A lone arginine, on a loop near a lysine-rich helix, is the most distinctive residue of this site on the phage ABA sandwich domain-containing protein from Bragavirus. The binder was a nanobody, and both chains are numbered sequentially.

Target: MISAESVFELNKKVAKKLGLDVVCFRHNFEIRERGSWTIFNPCFNVSQAWDIMYKHNISINFEEGISPAAFKNLKHTAHNVFTFDLEASHENALIAAMLVFVGE

Starting nanobody: EVQLVESGGGLVQPGGSLRLSCTASGMISIIGHAGWYRQAPGNQRELAATIYGDELSVYADSVKGRFTISRDKNTVYLQMNSLKPEDTAVYYCHLAVSDYYDYEYDYWGQGTQVTVSS

Predicted structure:
């Protein structure tokens, strides 16, 4: 089970990479956007994660019996050959996606 | 204030293994994430592996399956197996450290040379 602190640190890095104007509340591991004060949590908010994945070319692979894997800039270069910049796996697919988004 | 001590680099034959370590010394509240970047001559510095907390890892395609990043408290390790000449680079430890008010400070090692040559 992933810790709330690890999720908070990942979400903070995501916000920083997006250039969002946020306030980070470490006592309860919340990140909120200034102005709207809505919670920023793409690791668990599908709508937020989807937008990031779509805009930044992040793919998720679901295979039976293994944890989801996310790939940044997945490309098919030849028959049965593909490349990517970064890969991460996690039982929470959104966490995997955010890991490759912030990993560079 | 915070200092990074890197070790484990050196010269190794293709197919060999090295274990890099990076220990943060000084007053450290919390390491939020840590990683290893590498830079070969003439190239830009690129991410090899990063770990958030002590459990969430990201790897470059070129090292996936061969490198394993891990962390034990204030020390971050990069186990490098099945080394190839293409892994030859200066490897830099990076730590992001949070304080009580959640300000983040980035610390970089001075780099350690890894050379894979027959």
């Amino acid at each position: 089970m992933i810790s709330a602190e690890s999720v908070f640190e990942l979400n903070k890095k995501v916000a920083k990479k997006l250039g969002l104007d946020v306030v980070c509340f470490r006592h309860n591991f919340e990140i909120r956007e200034r102005g709207s004060w809505t919670i920023f949590n793409p690791c668990f908010n599908v709508s937020q994660a989807w937008d990031i994945m779509y805009k930044h070319n992040i793919s998720i692979n679901f295979e039976e019996g293994i944890s989801p894997a996310a790939f940044k800039n997945l490309k098919h270069t030849a028959h049965n050959v593909f490349t990517f910049d970064l890969e991460a796996s996690h039982e929470n697919a959104l966490i995997a996606a955010m890991l490759v988004f912030v990993g560079e | 204030e915070v200092q990074l001590v890197e070790s484990g680099g050196g010269l190794v034959q293709p197919g060999g293994s090295l274990r890099l370590s990076c220990t943060a010394s000084g007053m450290i509240s919390i390491i939020g994430h840590a990683g290893w970047y590498r830079q070969a001559p003439g190239n830009q510095r690129e991410l090899a592996a990063t770990i958030y907390g002590d459990e969430l890892s990201v790897y470059a395609d070129s090292v996936k399956g061969r490198f394993t990043i891990s962390r034990d408290k204030n020390t971050v390790y990069l186990q490098m197996n099945s080394l190839k000449p293409e892994d030859t680079a200066v490897y830099y430890c990076h730590l992001a450290v949070s304080d009580y008010y959640d300000y983040e400070y980035d610390y970089w090692g001075q780099g350690t040379q890894v050379t894979v040559s027959s």

All structures and binding outcomes were computed, and none was checked by experiment. Each mutant was made from, and compared with, the best design so far, called the reference. Replaced residues are always the nanobody's, and the partners they contact are the target's.

## Mutant 1: positions 32, 52 and 56

Gly32 to Lys in CDR1 was combined with Tyr52 to Ile and Leu56 to Phe in CDR2. Gly32 had grazed Glu9, Tyr52 had packed against Leu10, Lys13, Leu99 and Val102, and Leu56 against Ile2, Ile95 and Leu99. The predicted outcome was a loss of binding. No reliable pose emerged, and no single replacement could be blamed.

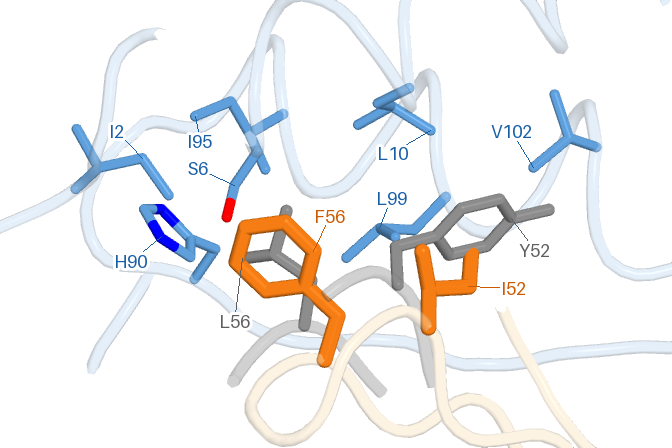
Leu56 to Phe and Tyr52 to Ile near target Ile2, Leu10 and Leu99, with old side chains gray, new ones orange and target residues blue. These views use one predicted model apiece and draw its polar contacts as dashes; the text goes by what most predictions agree on, which may be fewer bonds.

## Mutant 2: position 52

Tyr52 to Met alone exchanged the ring lying against Leu10, Lys13, Leu99 and Val102 for a flexible chain. Due to this replacement, the modelled interaction was undermined. The pose became uncertain, perhaps because methionine was too mobile to seat firmly.

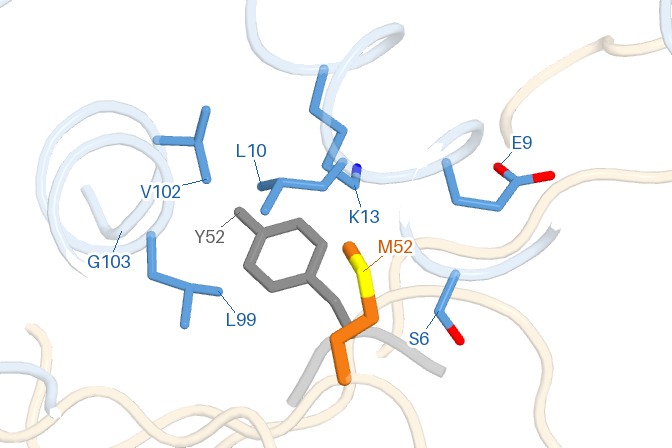
Tyr52 to Met near target Leu10, Lys13, Leu99 and Val102.

## Mutant 3: position 102

Asp102 to Glu lengthened a CDR3 residue that had formed a salt bridge with Lys12 and rested on Cys24. In terms of predicted binding, this was a step backward, with no dependable pose. Since the charge was kept, side-chain length presumably mattered.

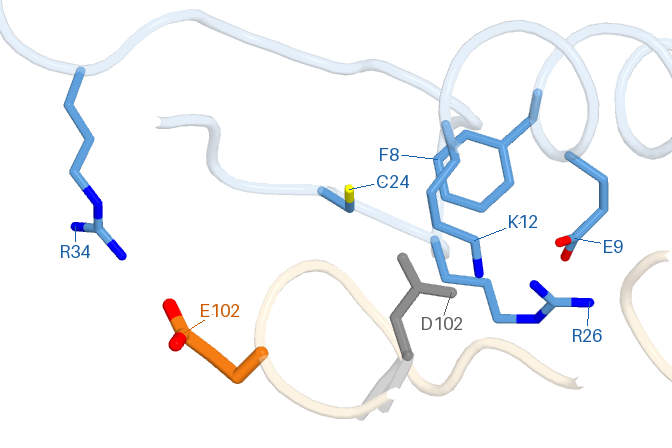
Asp102 to Glu, laid onto the earlier pose, near target Lys12, Cys24 and Arg26.

## Mutant 4: positions 56, 99 and 102

Leu56 to Ile, Asp99 to Glu and Asp102 to Tyr altered the contact with Ile2, Ile95 and Leu99, a CDR3 residue without a steady partner, and the bridge to Lys12, respectively. The outcome was a computed loss of binding. The complex could not be placed confidently; altered branching at 56 or the lost charge at 102 may have contributed.

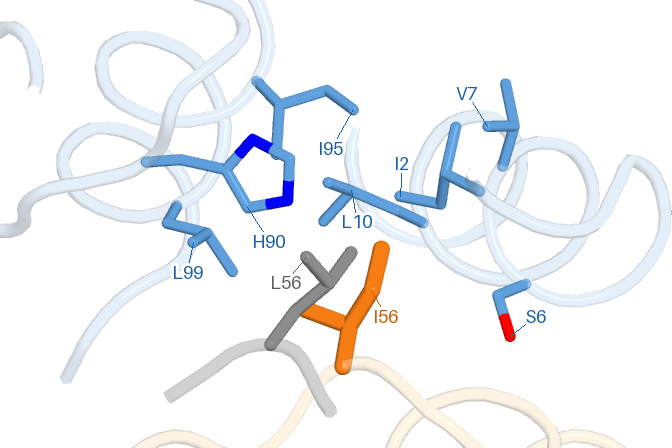
Leu56 to Ile near target Ile2, Leu10, Ile95 and Leu99.

## Mutant 5: positions 33, 52 and 53

His33 to Ser, Tyr52 to Ile and Gly53 to Asn were made together. His33 had leaned on Lys13, Tyr52 on Leu10, Lys13, Leu99 and Val102, and Gly53 had just reached Ser6. The predicted interaction was greatly reinforced, and this mutant became the reference.

Ser33 hydrogen-bonded to Lys13, Ile52 packed against Glu9, Leu10 and Lys13, and Asn53 lay on Glu5 and Ser6, hydrogen-bonding to the latter. In CDR3, Glu104 switched its salt bridge from Lys16 to Lys12, while Asp106 took up Lys16. Compact side chains probably suited this helix, although the credit was shared and Ile52 had also appeared in mutant 1.

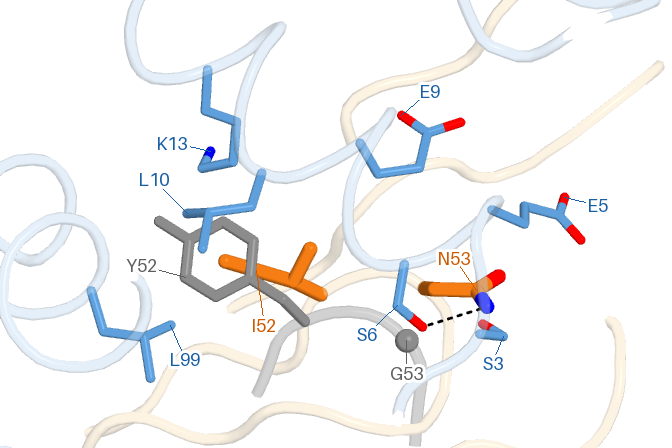
Tyr52 to Ile and Gly53 to Asn near target Glu5, Ser6, Glu9 and Lys13.

## Mutant 6: position 56

Leu56 to Ala shortened the side chain nestled among Ile2, Leu10, Ile95 and Leu99. For predicted binding, this was a long step backward. No convincing pose remained, suggesting that this hydrophobic patch needed leucine's size and shape.

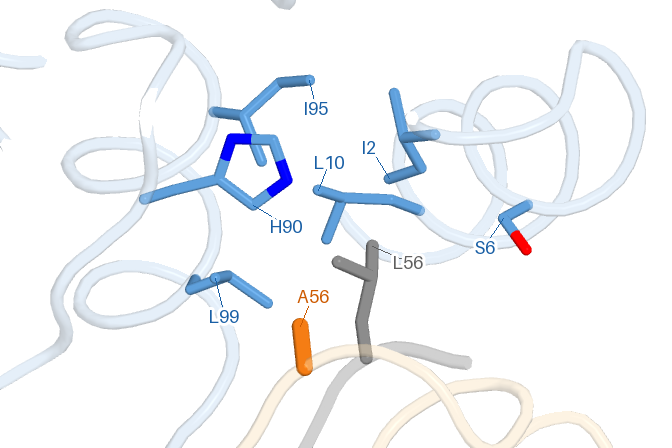
Leu56 to Ala near target Ile2, Leu10, Ile95 and Leu99.

## Mutant 7: position 30

Ile30 to Asp put a charge on a CDR1 residue that had packed against Arg26. The outcome was a gain in predicted binding, and the replacement was carried forward. Asp30 formed a salt bridge with Arg26, plausibly suiting the arginine better than hydrocarbon had. Asp102 gained a backbone hydrogen bond with Lys12, while Glu104 lost its bridge to that lysine.

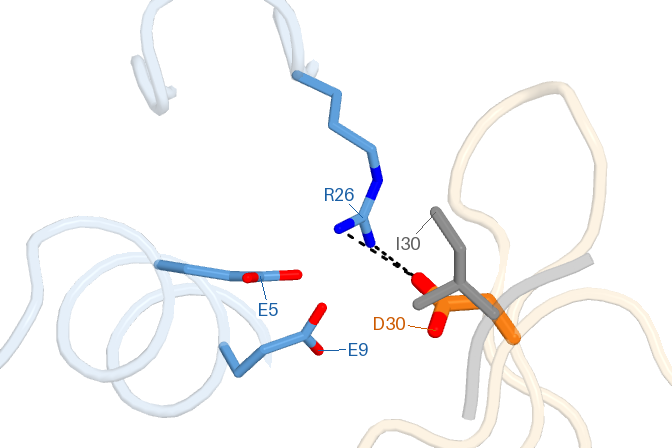
Ile30 to Asp near target Glu5, Glu9 and Arg26.

## Mutant 8: positions 55, 98 and 104

Glu55 to Ser, Ser98 to Glu and Glu104 to Gln changed a CDR2 residue hydrogen-bonded to Ser3 and Ser6, a CDR3 residue hydrogen-bonded to Lys12, and another bridging Lys13 and Lys16, respectively. Due to these replacements, the computed interaction was severely undermined. The pose was unresolved, though removing well-paired carboxylates was a plausible cause.

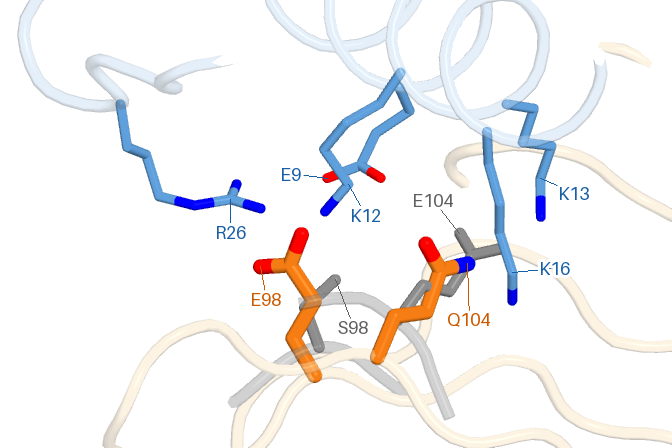
Glu104 to Gln and Ser98 to Glu, laid onto the earlier pose, near target Lys12, Lys13 and Lys16.

## Mutant 9: positions 53, 55 and 102

Asn53 to Glu, Glu55 to Gln and Asp102 to Gln redistributed charge. Asn53 had hydrogen-bonded to Ser6, Glu55 to Ser3 and Ser6, and Asp102 had bridged Lys12 and Arg26. In modelled binding, the mutant fell far behind the reference. Glu53 sat near the like-charged Glu5, Gln55 only skimmed the target's N-terminus, and Gln102 hydrogen-bonded to Lys12 without salt bridges. Each could have contributed.

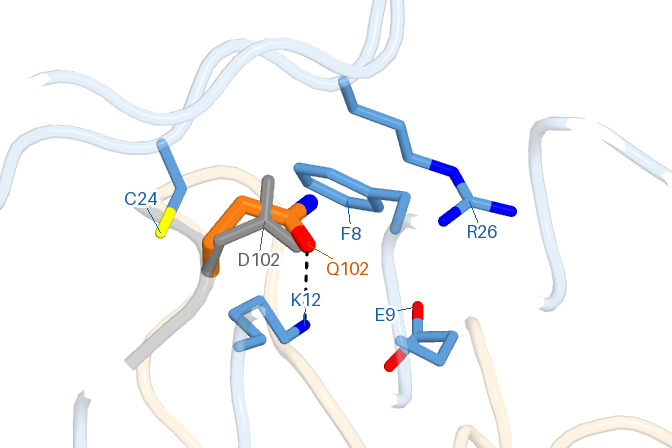
Asp102 to Gln near target Phe8, Lys12, Cys24 and Arg26.

## Mutant 10: positions 53, 96 and 102

Asn53 to Asp, Ala96 to Ser and Asp102 to Phe affected, in turn, the hydrogen bond to Ser6, a glancing CDR3 contact with Lys13, and the bridges to Lys12 and Arg26. The outcome was a large predicted loss of binding. Asp53 kept the hydrogen bond but approached Glu5, Ser96 changed little, and Phe102 retained only packing on Cys24. Repulsion and lost charge pairing were the likely costs.

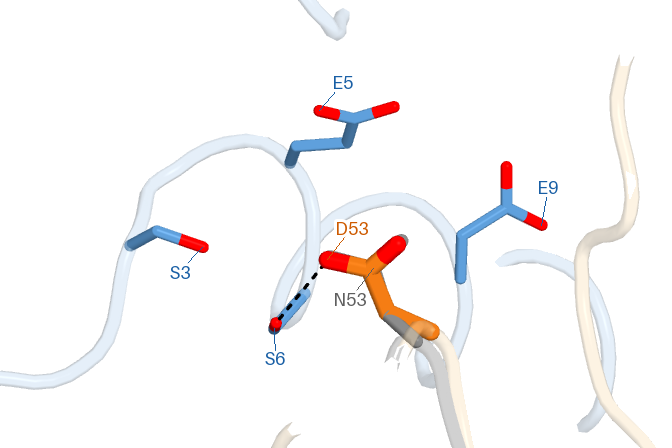
Asn53 to Asp near target Glu5, Ser6 and Glu9.

## Mutant 11: positions 33, 52 and 104

Ser33 to Tyr, Ile52 to Tyr and Glu104 to Asp changed residues that all touched Lys13, by a hydrogen bond, packing and a salt bridge, respectively. The predicted interaction was badly undermined. No credible pose was found, possibly because the two rings crowded that lysine.

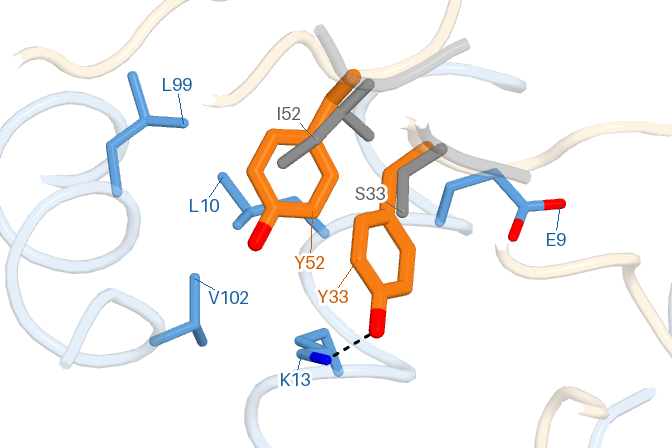
Ile52 to Tyr and Ser33 to Tyr near target Glu9, Leu10 and Lys13.

## Mutant 12: position 102

Asp102 to Arg reversed the charge paired with Lys12 and Arg26. In terms of expected binding, this was a step backward. Arg102 lay instead against Val22 and Val23, near the like-charged Arg34, suggesting that the basic site had repelled it.

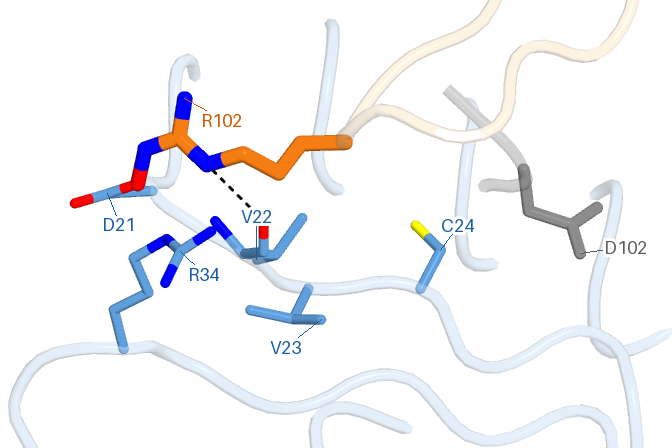
Asp102 to Arg near target Val22, Val23 and Arg34, with the old binder laid onto the new pose.

## Mutant 13: positions 55, 59 and 106

Glu55 to Leu, Tyr59 to Lys and Asp106 to Leu replaced residues that had, respectively, hydrogen-bonded to Ser3 and Ser6, brushed Leu86 and Glu87, and bridged Lys16. The outcome was a steep loss of computed binding. The pose was indeterminate, but neither leucine could have supplied the former polar bonds.

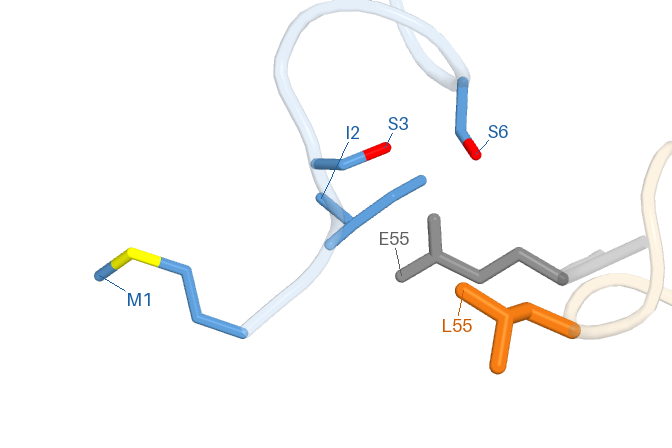
Glu55 to Leu near target Ile2, Ser3 and Ser6.

## Mutant 14: positions 32, 100 and 104

Gly32 to Ser, Tyr100 to Asp and Glu104 to Asp were combined. Gly32 had grazed Glu9, Tyr100 had lacked a steady partner, and Glu104 had bridged Lys13 and Lys16. Due to these replacements, the predicted interaction was reinforced, giving a new reference.

Ser32 hydrogen-bonded to Glu9 and Lys13, and Asp104 bridged Lys12 and Lys13, while Asp100 remained unengaged. The added hydrogen bonds offered a reasonable explanation, but no replacement was isolated, and Asp104 had also been part of mutant 11.

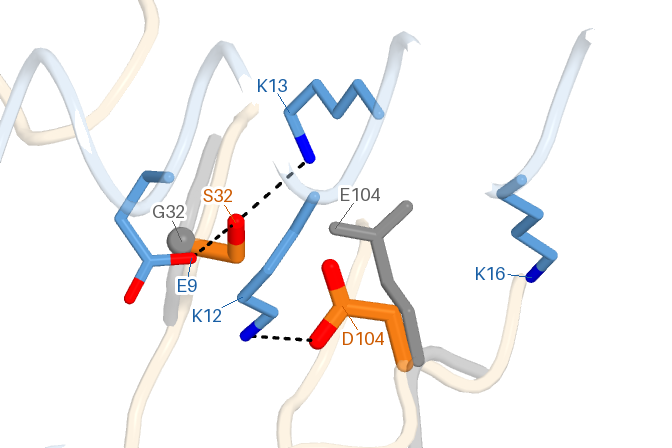
Glu104 to Asp and Gly32 to Ser near target Glu9, Lys12, Lys13 and Lys16.

## Mutant 15: positions 59, 104 and 106

Tyr59 to Leu, Asp104 to Phe and Asp106 to Thr altered a light contact with Leu86 and Glu87 and the acids paired with Lys12, Lys13 and Lys16. For modelled binding, this was a major step backward. Leu59 remained peripheral, Phe104 packed along the lysines, and Thr106 lost contact. Packing apparently could not substitute for salt bridges.

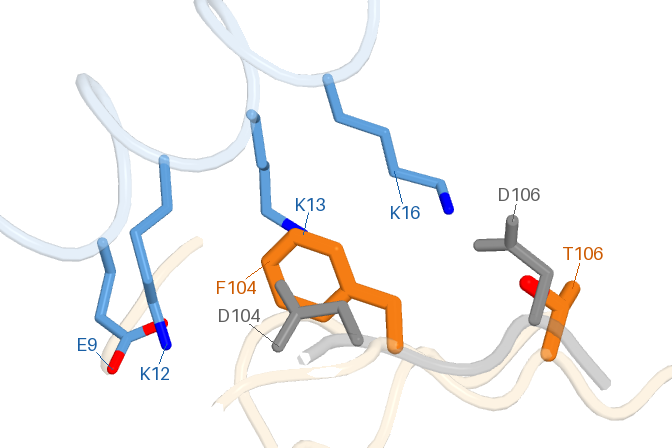
Asp104 to Phe and Asp106 to Thr near target Lys12, Lys13 and Lys16.

## Mutant 16: positions 53, 102 and 106

Asn53 to Phe, Asp102 to Glu and Asp106 to Tyr changed the partners of Ser6, of Lys12 and Arg26, and of Lys16, respectively. The predicted outcome was a large loss of binding. Glu102 kept its salt bridges, but Phe53 packed without a hydrogen bond and Tyr106 disengaged. Those losses probably mattered, although Glu102 alone had also been unfavorable in mutant 3.

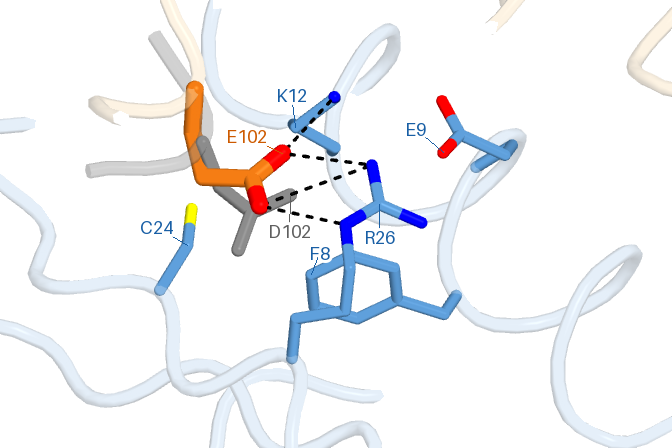
Asp102 to Glu near target Phe8, Lys12, Cys24 and Arg26.

## Mutant 17: positions 53, 55 and 59

Asn53 to Asp, Glu55 to Ser and Tyr59 to Trp replaced CDR2 residues that had, in turn, hydrogen-bonded to Ser6, engaged Ile2, Ser3 and Ser6, and brushed Leu86 and Glu87. The computed interaction was undermined. Asp53 still bonded to Ser6 but lay near Glu5, Ser55 reached only Ser6, and Trp59 added no firm contact. Repulsion and the lost hold on Ser3 may both have counted.

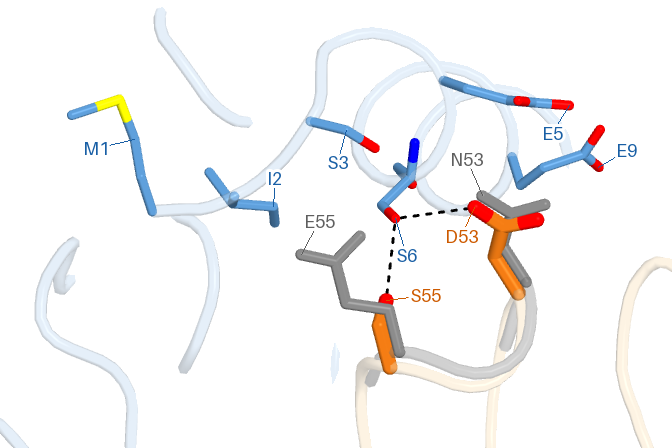
Asn53 to Asp and Glu55 to Ser near target Ser3, Glu5 and Ser6.

## What the target favored

Mutant 14 was the best design overall, with a confidently modelled interface and predicted binding far better than at the start. It carried Ile30 to Asp, Gly32 to Ser, His33 to Ser, Tyr52 to Ile, Gly53 to Asn, Tyr100 to Asp and Glu104 to Asp.

Final nanobody: EVQLVESGGGLVQPGGSLRLSCTASGMISDISSAGWYRQAPGNQRELAATIINDELSVYADSVKGRFTISRDKNTVYLQMNSLKPEDTAVYYCHLAVSDDYDYDYDYWGQGTQVTVSS

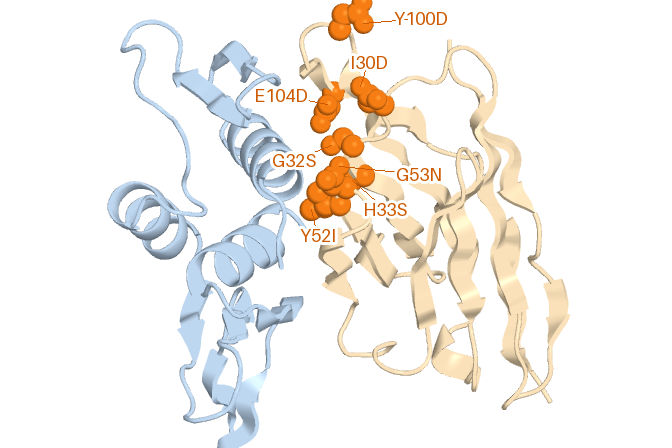
The final complex, with the target pale blue, the nanobody pale orange and side chains differing from the start as orange spheres.

The predictions favored short acids at nanobody positions 102, 104 and 106, facing target Lys12, Lys13, Lys16 and Arg26. Asp30 also helped, although its bridge to Arg26 was not among the final contacts. Along the same target helix, they favored serines at 32 and 33, a compact isoleucine at 52 and a neutral hydrogen-bonding asparagine at 53, all selected in combinations. Nanobody Glu55 held target Ser3 and Ser6, while Leu56 covered the hydrophobic patch of Ile2, Leu10 and Leu99.

The predictions argued against shrinking Leu56 and against lengthening Asp102 or reversing its charge. Less directly, they disfavored an acid at 53 beside target Glu5, paired aromatic rings at 33 and 52, and uncharged residues at 55, 102, 104 or 106.